User: My target is a putative Se/S carrier protein-like domain-containing protein from Chloroflexota, possibly just one domain of it. How does my starting nanobody sit on it?

Target: MAKTFSVLLFHTSSHAIRAEKLLEEKGTACKLIPVPRHLSSDCGVCVRVRRQDRDKAEKLLEGAGVEVVEVHDL

Nanobody: QVQLQESGGGLVQAGGSLRLSCAASGSISSDYTLTWYRQAPGKQREWVATMISSGSTYYASSVEGRFTLSRDNAKNTVYLQMNSLKPEDTAVYYCNLYQDGVDYWGQGTQVTVSS

A model of the two together, with the target as the first chain:
Amino acid sequence: MAKTFSVLLFHTSSHAIRAEKLLEEKGTACKLIPVPRHLSSDCGVCVRVRRQDRDKAEKLLEGAGVEVVEVHDL
Amino acid sequence: QVQLQESGGGLVQAGGSLRLSCAASGSISSDYTLTWYRQAPGKQREWVATMISSGSTYYASSVEGRFTLSRDNAKNTVYLQMNSLKPEDTAVYYCNLYQDGVDYWGQGTQVTVSS
């Protein structure tokens, strides 16, 4: 079954905030949201992107040196 | 408000080349992002390549080294040069312009790569 969104998890809230800002600046629609209850994370926020942009977001963040800890399709 | 028109799709044999165009009309911001996506029958739409307003480009791993973005600012057009095409590249290719928090989409252009 096709998923609509993906969430990117980070080491800290600062990483998540930086990632959200960077993705917006580079034209990837995203939103900073609370980590979904079924996922375990070191910090309480993550970045949600459309599923079609999962690989784009990872590539953009890698290029900017922002480490993504886990990726989950919702 | 912005309108996008894709063109350049068609039928090509494996190993061949095509150049897609995405022409934008309307009010284009100095701070924009243009992205190509593609969708094959029965599959989810996937990211192909992105150019940001500074000129930096990013590519999905499946197309890196074969596809190249370029632009003509006088024509408000971004090109996707697709070389060494494979049957797996068969899809409808869509351009998307993101500016000022809004996505604009073209209608898509069909690319078919035969063996």

Model: The framework supplies much of the contact. Numbering sequentially along each chain, binder Tyr37 meets target Gln52 and Asp53, Gln44 meets target Ala2 and Lys3, Trp47 lies against target Asp55, Lys56 and Lys59, and Glu64 pairs with that last lysine. The CDR loops reach target Glu24, Lys26, Gly27, Lys56 and Leu60. All structures and binding changes here are computed, not measured in a lab.

User: Does the Thr33→Glu/Asp103→Glu variant outperform the starting design?

Model: In CDR1, Thr33 hydrogen-bonds to the target's Lys26 backbone and touches Gly27, while Asp103 in CDR3 grazes target Arg50. The variant is predicted to bind better and becomes the baseline. Glu33 rests against target Lys26 and forms a salt bridge with Lys56, and Glu103 forms another with target Arg50. Glutamate's charge and reach probably suit these basic residues, though neither substitution is isolated.

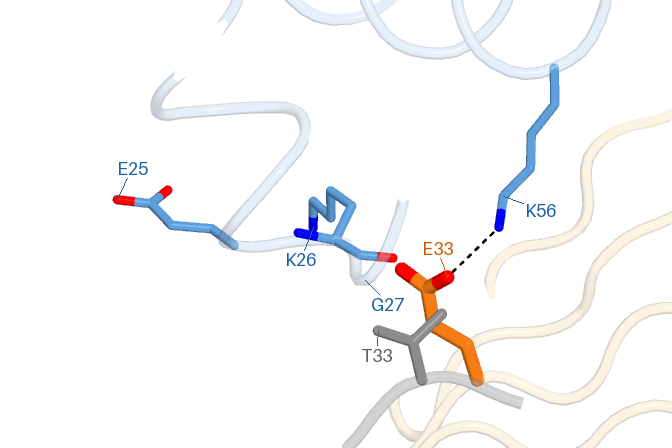
Thr33→Glu, with the old side chain gray, the new one orange, and target Glu25, Lys26, Gly27 and Lys56 blue. Here and below, any dashes link polar atoms that lie close in one sampled model; only those that persist from model to model count as bonds in the text.

User: Does binding go down when Glu33→Leu replaces the partner of target Lys56?

Model: Yes, predicted binding drops sharply, with no reliable placement of the nanobody. Leucine is similar in size but uncharged, suggesting that the salt bridge matters.

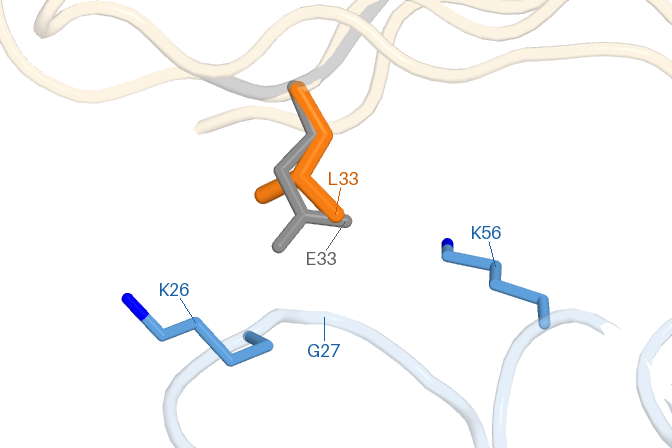
Glu33→Leu, overlaid on the baseline pose near target Lys26, Gly27 and Lys56.

User: In CDR3, Tyr98 rests on target Gly27. Predict the consequence of Tyr98→Trp for engagement.

Model: Probably no change, so the baseline keeps tyrosine. Tryptophan lies on the same glycine, and its larger ring system apparently adds little.

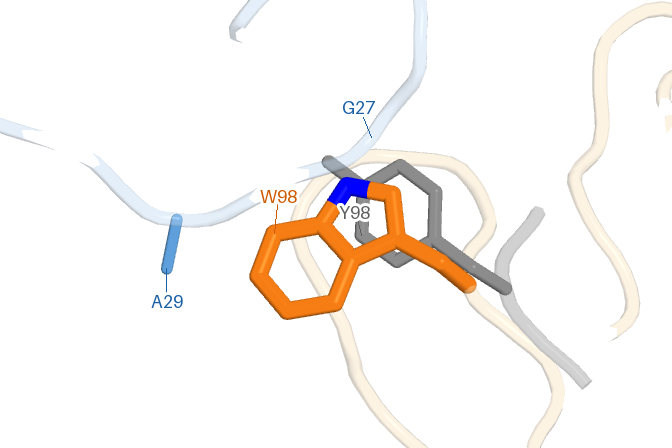
Tyr98→Trp with target Gly27 and Ala29.

User: Good or bad for binding: Thr50→Glu?

Model: Thr50, in CDR2, just brushes target Lys56. The prediction is very bad, and no dependable pose emerges. Despite the nearby lysine, this spot may not accommodate a longer, charged side chain.

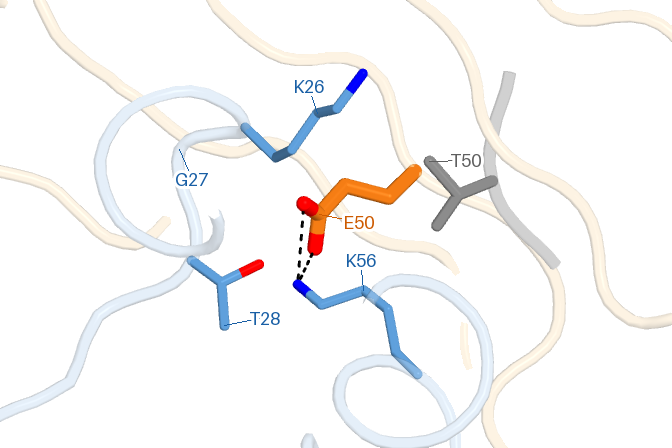
Thr50→Glu with target Lys26, Gly27, Thr28 and Lys56.

User: Does Ile52→Leu/Tyr98→Arg outperform the baseline?

Model: Ile52, in CDR2, grazes target Lys26, while Tyr98 covers target Gly27. The variant is predicted to underperform badly. Its placement is uncertain, so contacts cannot show which substitution is responsible.

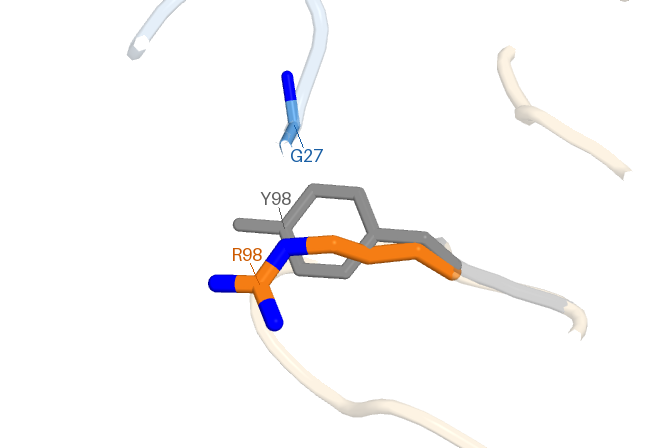
Tyr98→Arg, overlaid on the baseline pose near target Gly27.

User: Glu103 pairs with target Arg50. After Glu103→Gln, does binding go down?

Model: Yes, steeply in the prediction, and the pose becomes unreliable. Glutamine keeps roughly the same shape without the charge, which points to the ionic attraction as the important feature.

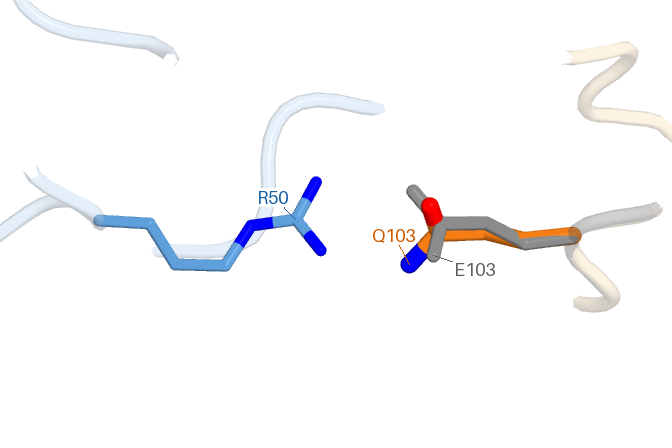
Glu103→Gln, overlaid on the baseline pose near target Arg50.

User: What should Tyr59→Phe/Tyr98→His do to engagement?

Model: Binder Tyr59, in CDR2, only skims target Lys59, and Tyr98 lies on target Gly27. Predicted engagement stays level, so neither substitution is kept. Both new rings preserve those contacts, suggesting that neither tyrosine hydroxyl is essential.

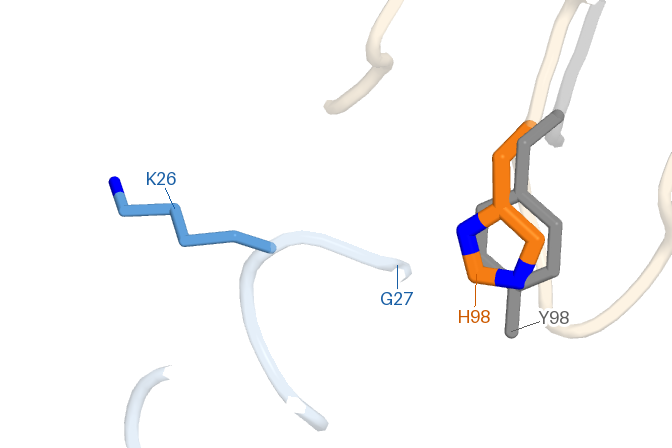
Tyr98→His with target Lys26 and Gly27.

User: Is Tyr32→Asn/Glu33→Leu good or bad for binding?

Model: Tyr32, in CDR1, has no consistent target contact, whereas Glu33 meets target Lys26 and Lys56. The computed result is very bad, with no settled pose. Leu33 already does comparable harm alone, so the effect of Asn32 is unknown.

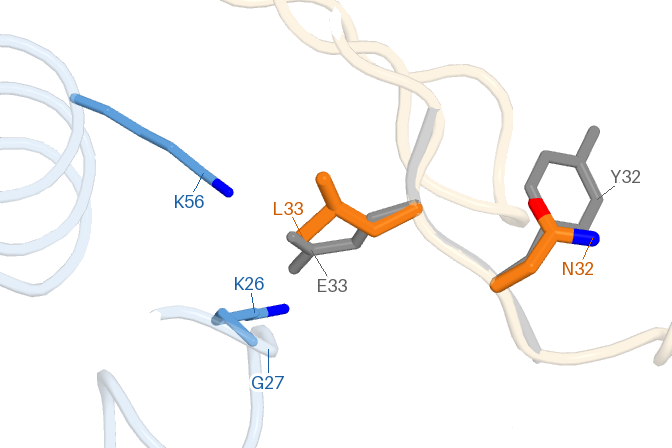
Tyr32→Asn/Glu33→Leu, overlaid on the baseline pose near target Lys26, Gly27 and Lys56.

User: Glu33→Ile/Tyr98→Asp changes the residues facing target Lys56 and Gly27. Does it beat the baseline?

Model: No, it is predicted to fall far behind and cannot be placed reliably. Losing the salt bridge is a plausible cause, though the aspartate may contribute.

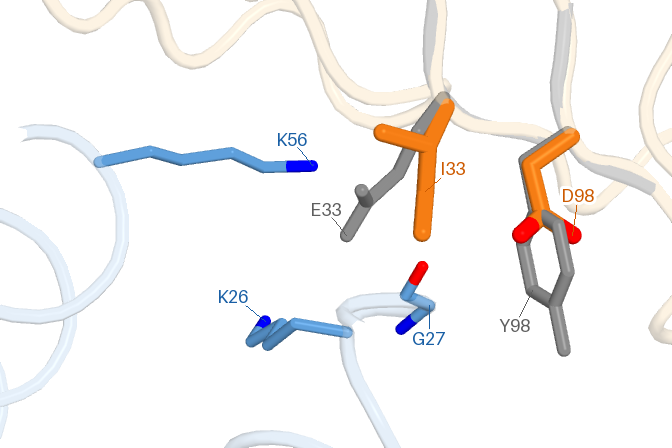
Glu33→Ile/Tyr98→Asp, overlaid on the baseline pose near target Lys26, Gly27 and Lys56.

User: Does binding fall after Tyr58→Ser/Tyr98→Phe?

Model: Tyr58, in CDR2, leans on target Leu60, and Tyr98 on target Gly27. Predicted binding does fall, and the pose is uncertain. Since position 98 tolerates other rings, the likelier cause is lost hydrophobic contact at 58, although the pair does not establish that.

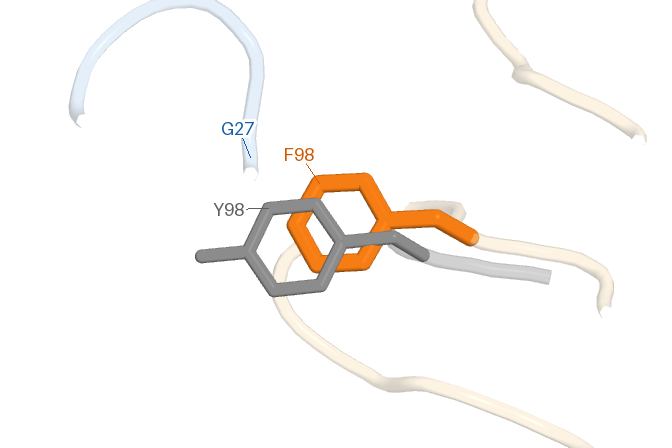
Tyr98→Phe with target Gly27.

User: Ile52 makes only glancing contact with target Lys26. Predict the effect of Ile52→Ala.

Model: Probably stronger engagement, and this variant becomes the baseline. Ala52 has no persistent target contact, but binder Thr50 now settles against target Lys56. Removing a branched side chain may let CDR2 sit closer.

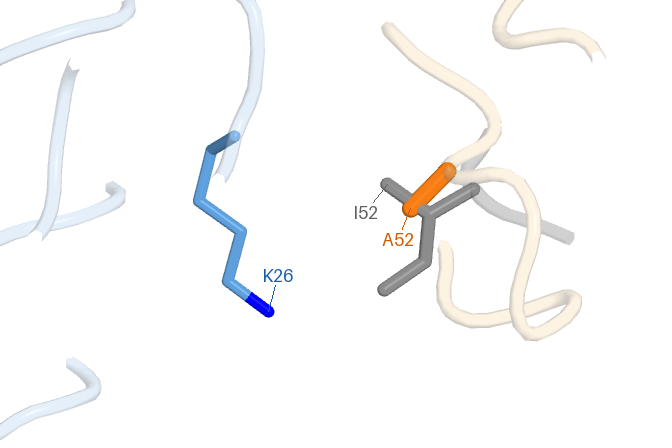
Ile52→Ala with target Lys26.

User: Good or bad: Tyr59→Glu/Tyr98→Glu, replacing the rings beside target Lys59 and Gly27?

Model: Very bad for predicted binding, with no trustworthy pose. An acid at 98 might repel target Glu24, but losing either ring could also matter.

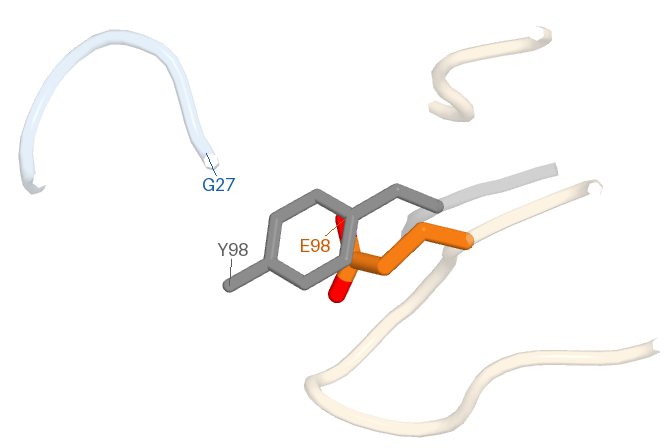
Tyr98→Glu with target Gly27.

User: With Thr50 now against target Lys56, does Thr50→Asp outperform the baseline?

Model: No, it is predicted to do far worse and has no clear placement. Both acids fare poorly here, so the trouble is probably charge, perhaps the cost of burying it, more than length.

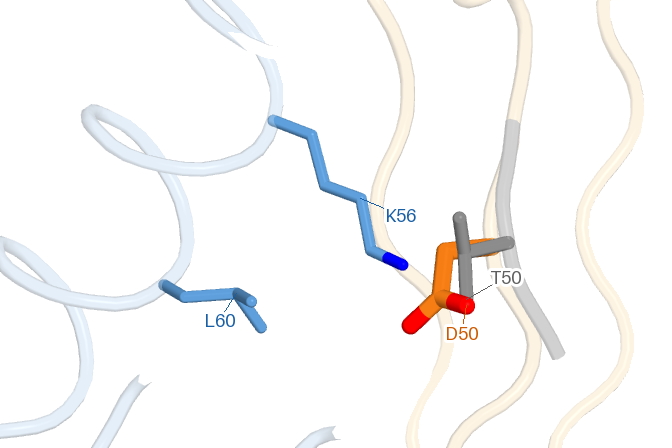
Thr50→Asp with target Lys56 and Leu60.

User: Glu33→Leu/Tyr58→Asn replaces the partners of target Lys56 and Leu60. Does binding go down?

Model: Yes, modelled binding plunges, leaving no reliable pose. Leu33 could account for that alone, so this says little about Asn58.

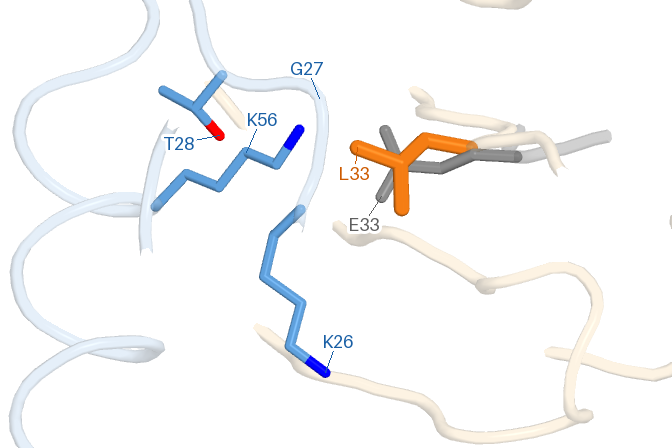
Glu33→Leu, overlaid on the baseline pose near target Lys26, Gly27, Thr28 and Lys56.

User: Thr50 still touches target Lys56, and Tyr98 target Gly27. What do you expect from Thr50→Ser/Tyr98→Arg?

Model: Stronger engagement is expected, and both substitutions join the baseline. Ser50 only brushes target Lys56, while Arg98 forms a salt bridge with target Glu24, hydrogen-bonds to the Gly27 backbone and touches Ala29. Those contacts may explain the gain, but Arg98 also appears in the much poorer Leu52 variant, so its value may depend on the residues at 50 and 52.

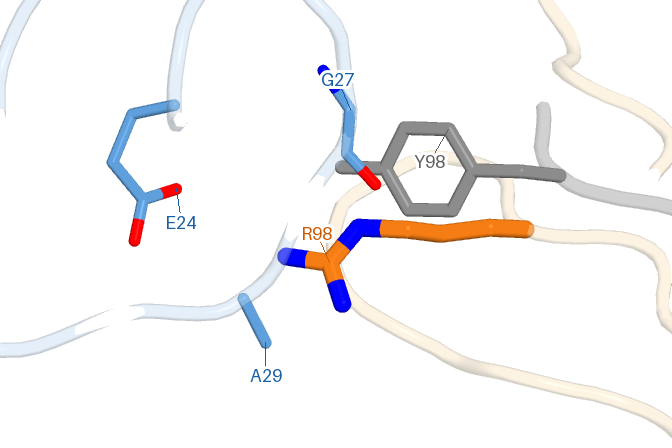
Tyr98→Arg with target Glu24, Gly27 and Ala29.

User: Ala52 has no lasting target contact. Good or bad for binding: Ala52→Tyr?

Model: Good, according to the prediction, and it is kept. Tyr52 lies against target Lys26 and hydrogen-bonds to its backbone. Binder Gln44 gains packing against target Lys3, while Arg98 loses its contact with target Ala29. A flat ring with a polar tip probably offers a fit that the aliphatic side chains cannot.

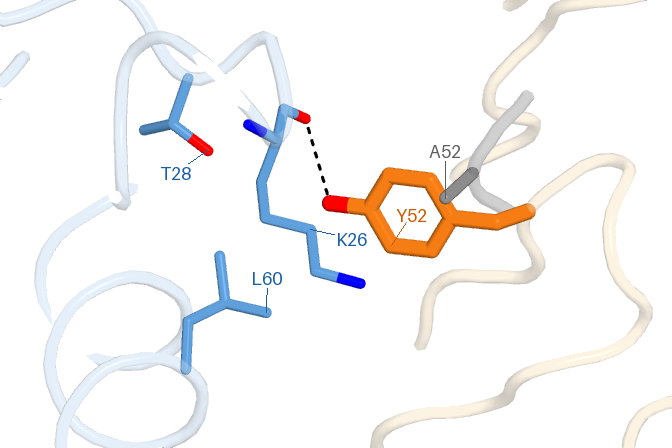
Ala52→Tyr with target Lys26, Thr28 and Leu60.

User: Which design is best overall, and what does this target want?

Model: The best carries Thr33→Glu/Thr50→Ser/Ile52→Tyr/Tyr98→Arg/Asp103→Glu. It is predicted to bind far better than the start, with a confidently modelled interface.

Final sequence: QVQLQESGGGLVQAGGSLRLSCAASGSISSDYELTWYRQAPGKQREWVASMYSSGSTYYASSVEGRFTLSRDNAKNTVYLQMNSLKPEDTAVYYCNLRQDGVEYWGQGTQVTVSS

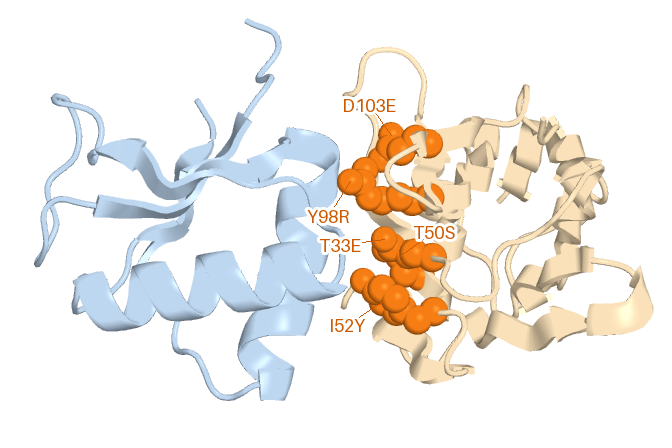
The final complex, with the target pale blue, the binder pale orange and side chains that differ from the start as orange spheres.

The predictions favor glutamates at binder positions 33 and 103, paired with target Lys56 and Arg50. They also favor tyrosine at 52 against target Lys26 and, less certainly, at 58, where it covers target Leu60 and now hydrogen-bonds to Lys26. Position 98 accepts several rings over target Gly27, or arginine alongside Ser50 and alanine or tyrosine at 52. In the final model that arginine holds target Gly27, but its salt bridge to Glu24 is not evident.

Framework Tyr37, Gln44, Arg45, Trp47 and Glu64 complete the interface, although no variant tests them. Binder Glu46 sits near the like-charged target Asp55, with unknown effect.

The predictions argue against neutralizing position 33 or 103 and against acids at 50, even with a lysine nearby. Acids at 59 or 98 and small polar residues at 58 also look risky, but that evidence comes only from paired substitutions.